Researcher: How does a nanobody grip a surface that mixes acidic side chains, small hydrophobic patches and strands with backbone hydrogen bonds to offer? That is the problem at this site on a head decoration protein from Parasutterella.

The target is: MAMQEKYTTGVDNLFAANQMMPVVTDVITVPAGESAMKRGTLVASTGKAVTAAADVYGVLAEDVDATKASVATVVYLTGEFNEKAMAVGTPTTGTLSVSDCKTSARKIGIFIKSNQE

The starting nanobody is: EVQLVESGGGLVQPGGSLRLSCAASGFPFEYAFMSWVRQAPGKGLEWIGRILDPEYIKYNPSLESLVTISRDNSKNTLYLQMNSLRAEDTATYYCARDTGRSTPGYFYGDYWGQGTTVTVSS

A model of the two together, with the target as the first chain:
Amino acid sequence: MAMQEKYTTGVDNLFAANQMMPVVTDVITVPAGESAMKRGTLVASTGKAVTAAADVYGVLAEDVDATKASVATVVYLTGEFNEKAMAVGTPTTGTLSVSDCKTSARKIGIFIKSNQE
Amino acid sequence: EVQLVESGGGLVQPGGSLRLSCAASGFPFEYAFMSWVRQAPGKGLEWIGRILDPEYIKYNPSLESLVTISRDNSKNTLYLQMNSLRAEDTATYYCARDTGRSTPGYFYGDYWGQGTTVTVSS
Repeated sequence: MAMQEKYTTGVDNLFAANQMMPVVTDVITVPAGESAMKRGTLVASTGKAVTAAADVYGVLAEDVDATKASVATVVYLTGEFNEKAMAVGTPTTGTLSVSDCKTSARKIGIFIKSNQE
Repeated sequence: EVQLVESGGGLVQPGGSLRLSCAASGFPFEYAFMSWVRQAPGKGLEWIGRILDPEYIKYNPSLESLVTISRDNSKNTLYLQMNSLRAEDTATYYCARDTGRSTPGYFYGDYWGQGTTVTVSS
């Protein structure tokens, strides 16, 4: 439907306050059948939400719903991001949090910041 | 403070062309998704399209043949080129900072301009 009836006045909070570092982007394909993901999800190069910290490739720049077909979308490869606006996938064993990804993410230029207002 | 100011609206004849501009300030424009949205008198909002960079532009399919979205990050300016305008394109045109959220039939912007009015009339 081309008609849209709703907009939000809520402020986007994915980027850390006063984010000033260069942000590099890439286009990736989320495979068909993946669960819907929100902007701010850490994704692997496969286009799937990460289930291991070492797999971080980028930060999903927009909501994606590939449940019925693959979707090309944009990820941020670098930047300073608000931990509270981020997400990870669910591993089959054990647990994973956004905080668990901080060390591996910083190695590729993704800085996950706590204590954002 | 985030500000978005649209300009370039006005009266144009059917079949004419018009380019709208949106001057942005108060945020890192280069990294933001930006959208154009319009509202015809007495109608709901109609999403036109969004852009992150020249290689990532998505359009409302019903408008894709009529419009071109571009941006100039050195000038913090978003553009909407409209061609072959018809009376039904009469609307207030808004630029918005796009949150990237997606729900069918909904557009999510966190900051909006005041709009610029386009009237297509003989």

Modeller: It needs to match charge, shape and backbone geometry together. Every structure here is computed, and every verdict on binding is predicted rather than measured. Numbering runs sequentially along each chain, and each variant is made from and compared with the template, the best nanobody so far.

Researcher: What does Asp110→Lys do in CDR3?

Modeller: Computed binding goes down. Asp110 rests against target Val11 and hydrogen-bonds to the backbone of target Asp12. Lysine probably cannot replace that bond, though its placement is uncertain.

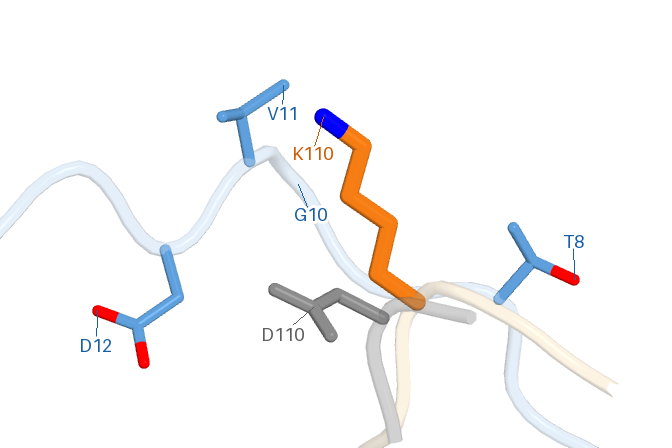
Asp110→Lys near target Val11 and Asp12, with the old side chain gray, the new one orange and target residues blue. These views use one predicted model apiece and draw its polar contacts as dashes; only those that persist from model to model count as bonds in the text.

Researcher: And Tyr31→Leu in CDR1 with Gly105→Tyr in CDR3?

Modeller: The pair ranks worse. Tyr31 lies against target Pro22 and Val23, while Gly105 grazes target Met3 through Glu5. With no reliable structure for the variant, neither mutation can be singled out.

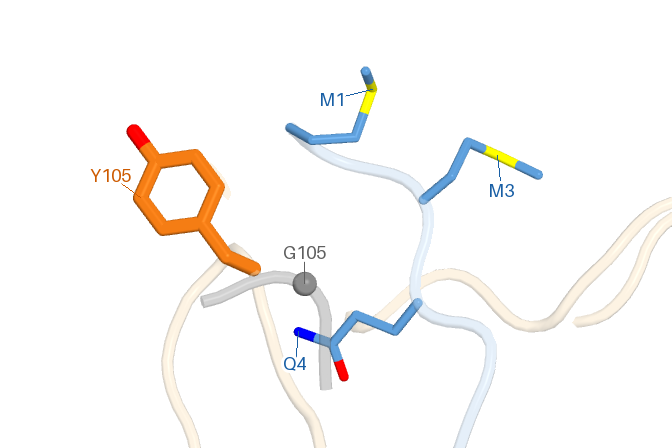
Gly105→Tyr, overlaid on the template's pose, near target Met1, Met3 and Gln4.

Researcher: What about Tyr31→Phe with Thr99→Ser, in those same loops?

Modeller: This also ranks worse. Position 31 loses a hydroxyl, and Thr99, which skims target Asp12 and Arg39, loses a methyl. The new geometry is too uncertain to explain the drop.

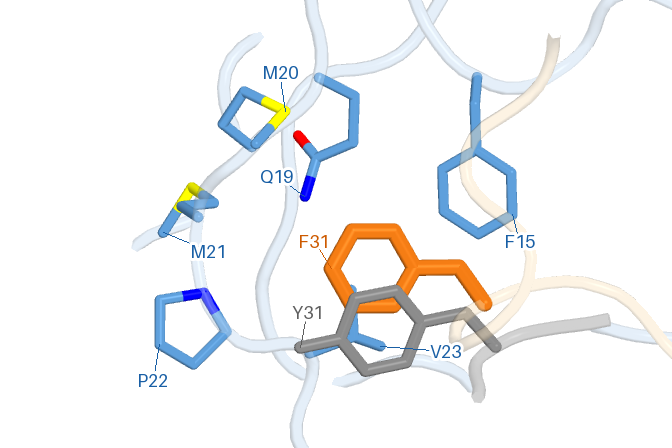
Tyr31→Phe near target Phe15, Pro22 and Val23.

Researcher: How does Ala32→Tyr fare in CDR1?

Modeller: Computed binding goes up, and this becomes the template. Alanine has no lasting contact, whereas tyrosine reaches target Phe15. Binder Tyr31 also gains a backbone hydrogen bond to target Tyr76, and binder Phe33 meets target Val74, suggesting that the aromatic contact helps seat the whole loop.

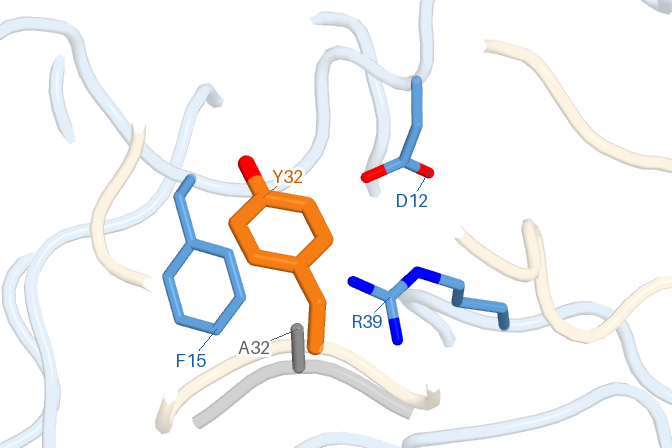
Ala32→Tyr near target Asp12, Phe15 and Arg39.

Researcher: What does Phe107→Tyr do in CDR3?

Modeller: It ranks far worse. Phe107 pairs its backbone with those of target Glu5 and Tyr7, and the variant has no dependable pose. Those backbone bonds do not explain why a hydroxyl costs so much in this template.

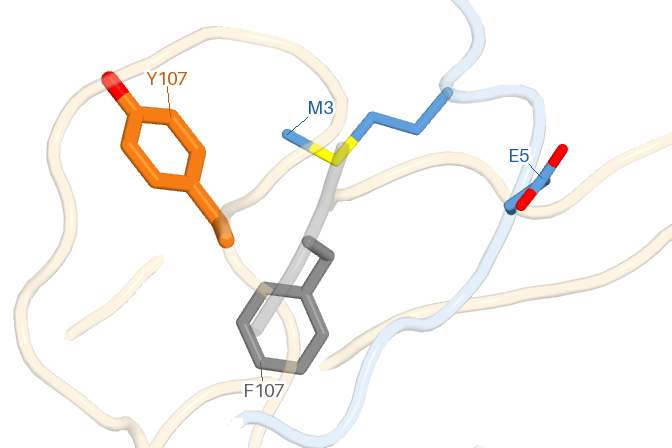
Phe107→Tyr, overlaid on the template's pose, near target Met3 and Glu5.

Researcher: And Tyr56→Asp in CDR2?

Modeller: Computed binding goes down sharply. Tyr56 covers target Val27, Glu62, Thr73 and Val74, and hydrogen-bonds to that glutamate. The new contacts are unclear, but aspartate plausibly sacrifices the packing while bringing two negative charges together.

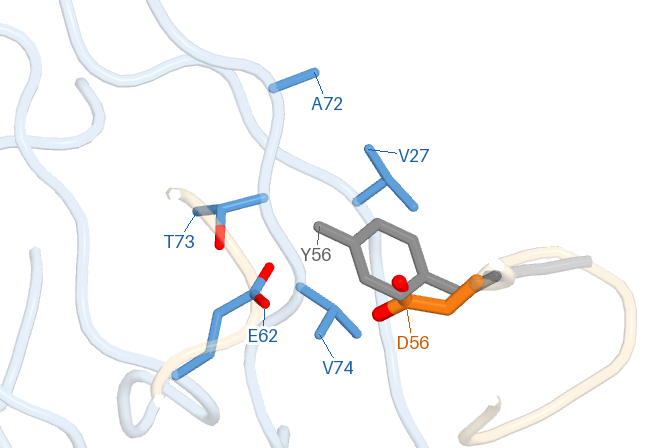
Tyr56→Asp, overlaid on the template's pose, near target Val27, Glu62 and Val74.

Researcher: What about Tyr32→Ala in CDR1 with Tyr106→Asn in CDR3?

Modeller: Together they rank far worse, with no trustworthy placement. Removing the ring that meets target Phe15 probably contributes. Tyr106 only brushes target Glu5 and Tyr7, but its share cannot be separated.

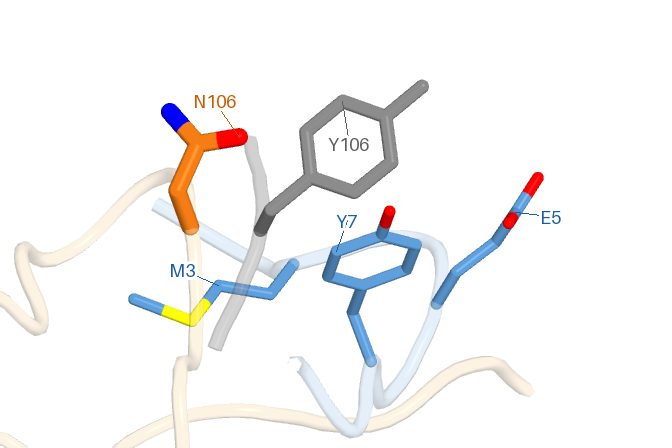
Tyr106→Asn, overlaid on the template's pose, near target Met3, Glu5 and Tyr7.

Researcher: How does Asp110→His compare?

Modeller: It ranks far below the template. Histidine's position is unresolved, but like lysine it may fit poorly where the small carboxylate meets target Val11 and the Asp12 backbone.

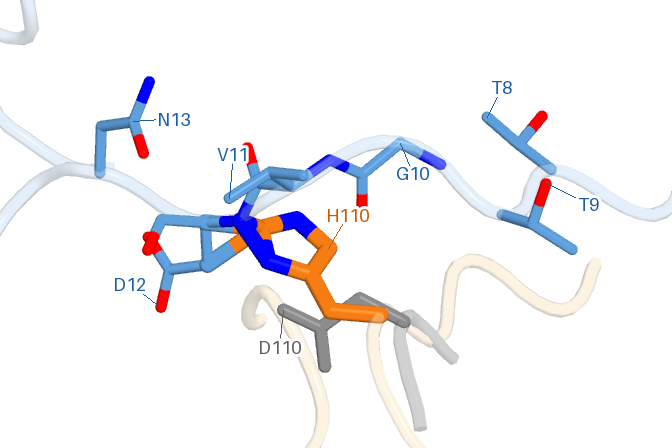
Asp110→His near target Val11, Asp12 and Asn13.

Researcher: And Gly100→Asn in CDR3?

Modeller: Computed binding drops steeply. Gly100 makes a backbone-to-backbone hydrogen bond with target Asp63. Such a close approach may leave no room for a side chain, although no reliable structure confirms this.

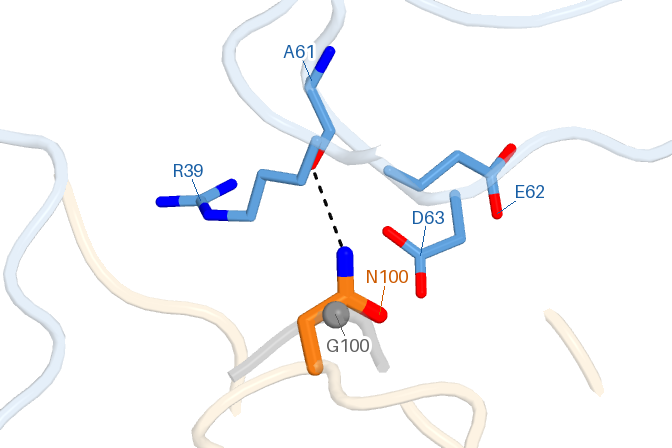
Gly100→Asn near target Arg39, Glu62 and Asp63.

Researcher: What does Tyr106→Ala do?

Modeller: It ranks worse. Alanine trades light contact with target Glu5 and Tyr7 for packing against target Lys6, and binder Arg101 gains a salt bridge to target Asp63. However, binder Ser102 loses its backbone hydrogen bond to that aspartate, and binder Phe33 leaves target Val74. The losses may outweigh the gains.

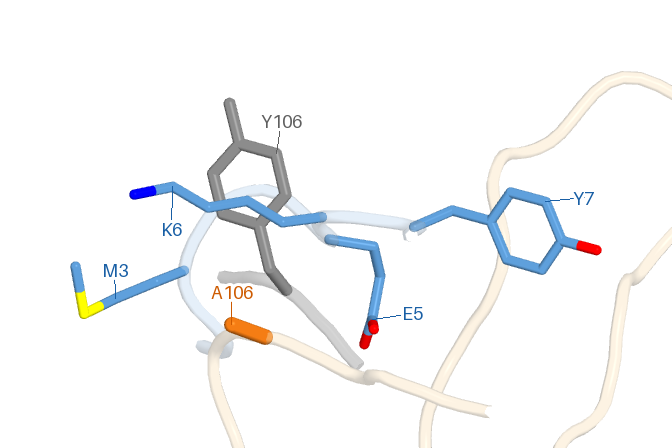
Tyr106→Ala near target Glu5, Lys6 and Tyr7.

Researcher: And Phe107→Leu with Tyr111→Lys, both in CDR3?

Modeller: Computed binding goes far down. In the template, Phe107 pairs with the target backbone and Tyr111 leans on target Val11. Both rings disappear and the pose is uncertain, so either mutation could be responsible.

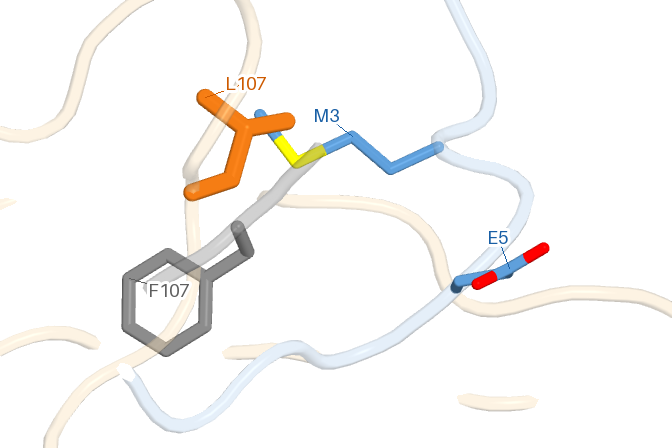
Phe107→Leu, overlaid on the template's pose, near target Met3 and Glu5.

Researcher: What about Tyr31→Ile in CDR1 with Asp53→Ile in CDR2?

Modeller: This ranks far better and becomes the template. Ile31 keeps contact with target Phe15 and Val23 and the backbone bond to target Tyr76, while giving up target Gln19 and Met21. Asp53 hydrogen-bonds to target Thr25, whereas Ile53 merely grazes target Thr25 and Val27. Elsewhere, binder Tyr56 gains target Ala72, and binder Phe33 loses target Val74. Nonpolar side chains may suit these valine-bearing patches, but the contacts explain neither the size of the gain nor which mutation supplies it.

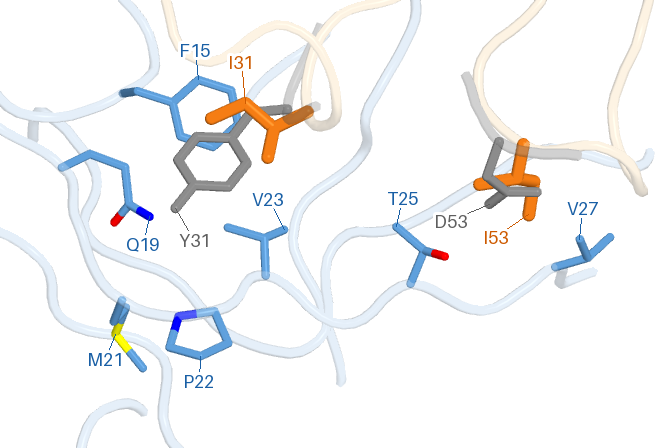
Tyr31→Ile and Asp53→Ile near target Phe15, Val23, Thr25 and Val27.

Researcher: How does Thr99→Gly fare?

Modeller: Computed binding goes down. The backbone hydrogen bond to target Arg39 gives way to faint contact with target Asp12 and Arg39. Glycine's flexibility may loosen this part of CDR3.

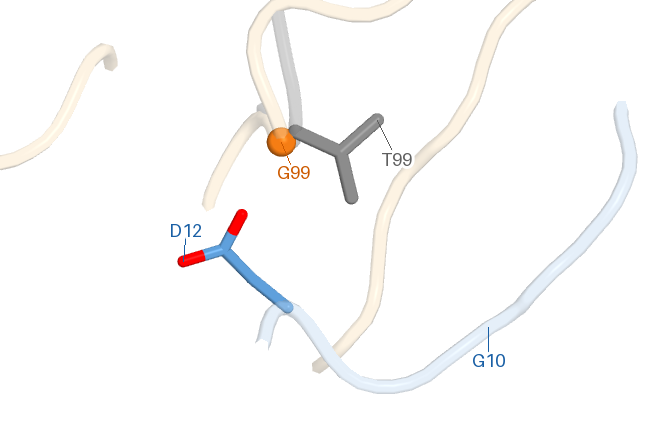
Thr99→Gly near target Gly10 and Asp12.

Researcher: And Gly105→His with Asp110→Phe?

Modeller: That variant ranks worse. His105 loses glycine's light touch on target Met3 through Lys6. Phe110 just skims target Thr8, without aspartate's contacts to target Val11 and Asp12. The nanobody shifts, bringing its Arg101 against target Arg39, and the two mutations' effects cannot be separated.

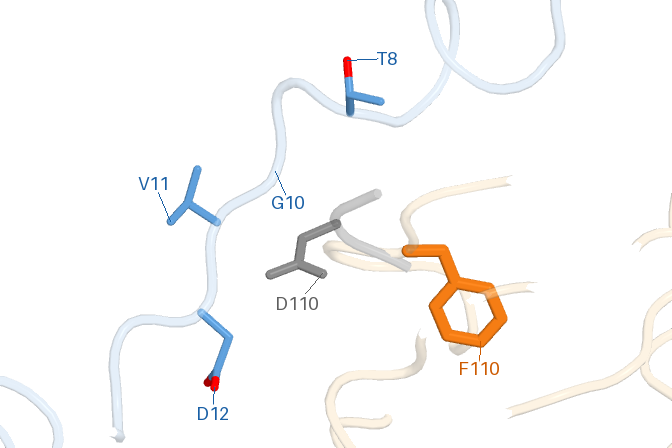
Asp110→Phe near target Thr8, Val11 and Asp12.

Researcher: What does Phe107→Tyr do on the current template?

Modeller: Computed binding goes up, and the mutation is kept. Here Phe107 pairs with the backbone of target Lys6. Tyrosine keeps that bond, adds one to the backbone of target Thr8, and lies against target Glu5 and Tyr7. Binder Ser35 and Trp47 also meet target Tyr7, and Trp47 pairs with the backbone of target Glu5, although binder Asp110 loses its packing and hydrogen bond. The same mutation ranks far worse before Ile31 and Ile53 are present, so its value appears to depend on how the target strand is seated.

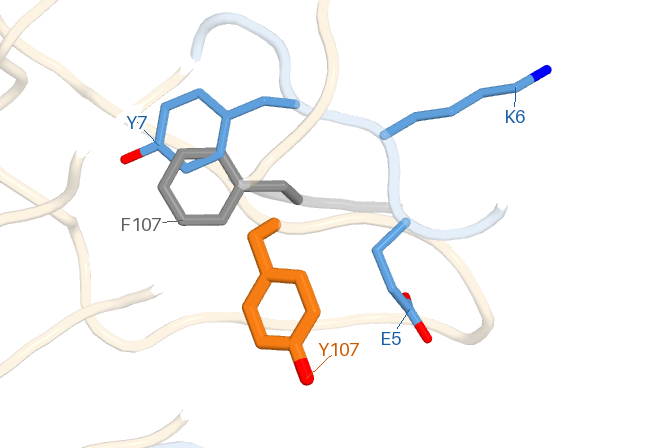
Phe107→Tyr near target Glu5, Lys6 and Tyr7.

Researcher: And Tyr107→Gln?

Modeller: It ranks worse. Glutamine loses the backbone pairing and scarcely reaches target Tyr7. As the nanobody moves, its Ser35 and Val37 release that tyrosine, and its Trp47 loses the bond to target Glu5. New contacts from binder Tyr94, Arg101 and Ser102 to target Met3, Asp12 and Asp63, respectively, apparently do not compensate. The ring may help hold the strand in place.

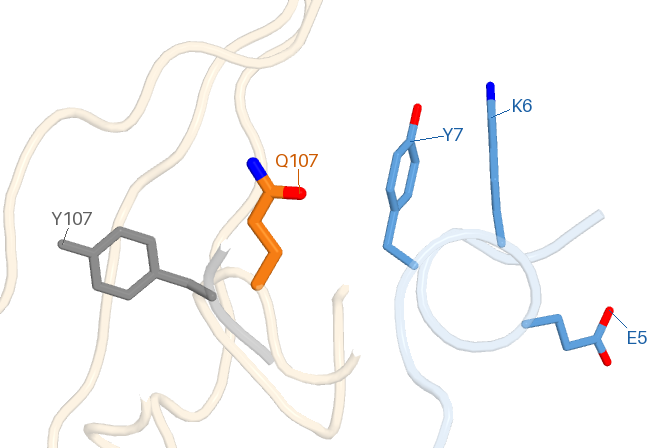
Tyr107→Gln near target Glu5, Lys6 and Tyr7.

Researcher: Which design ranks highest overall?

Modeller: The one carrying Tyr31→Ile, Ala32→Tyr, Asp53→Ile and Phe107→Tyr. It ranks far better than the start, and its interface is predicted with confidence.

Its sequence is: EVQLVESGGGLVQPGGSLRLSCAASGFPFEIYFMSWVRQAPGKGLEWIGRILIPEYIKYNPSLESLVTISRDNSKNTLYLQMNSLRAEDTATYYCARDTGRSTPGYYYGDYWGQGTTVTVSS

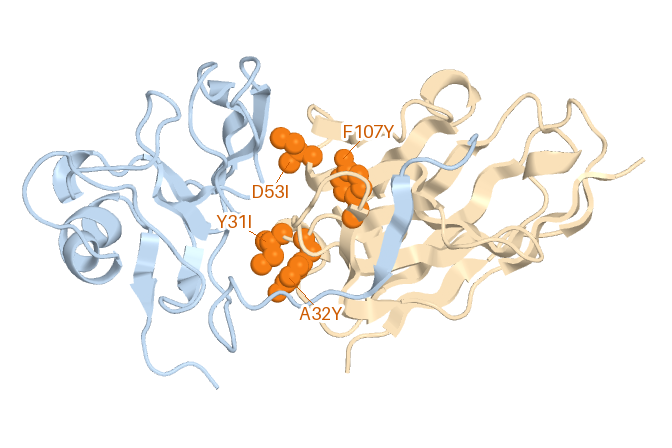
The whole final complex, with the target pale blue, the binder pale orange and side chains that differ from the start as orange spheres.

Researcher: What does this target want from a binder?

Modeller: The predictions favor a CDR3 that pairs with the target backbone between Lys6 and Gly10, while binder Val37, Leu45, Trp47 and Trp112 surround target Tyr7. On the binder, they favor tyrosine at 32 against target Phe15, isoleucines at 31 and 53 as a pair, and, with that pair present, tyrosine at 107. Target Glu62 takes a hydrogen bond from binder Tyr56 and salt bridges from binder Arg50 and Lys58, though no variant tests those two. Binder Thr99 and Gly100 supply backbone bonds to target Arg39 and Asp63.

The predictions disfavor an acid at binder position 56, glycine at 99, asparagine at 100, and removing the rings at 106 or 107. Every variant with a larger residue at 110 also ranks worse, although Asp110 ends up near the like charge of target Asp12 and is untested in that setting. Above all, they favor keeping backbone pairing and aromatic packing together, since an added salt bridge does not rescue the variants that disturb them.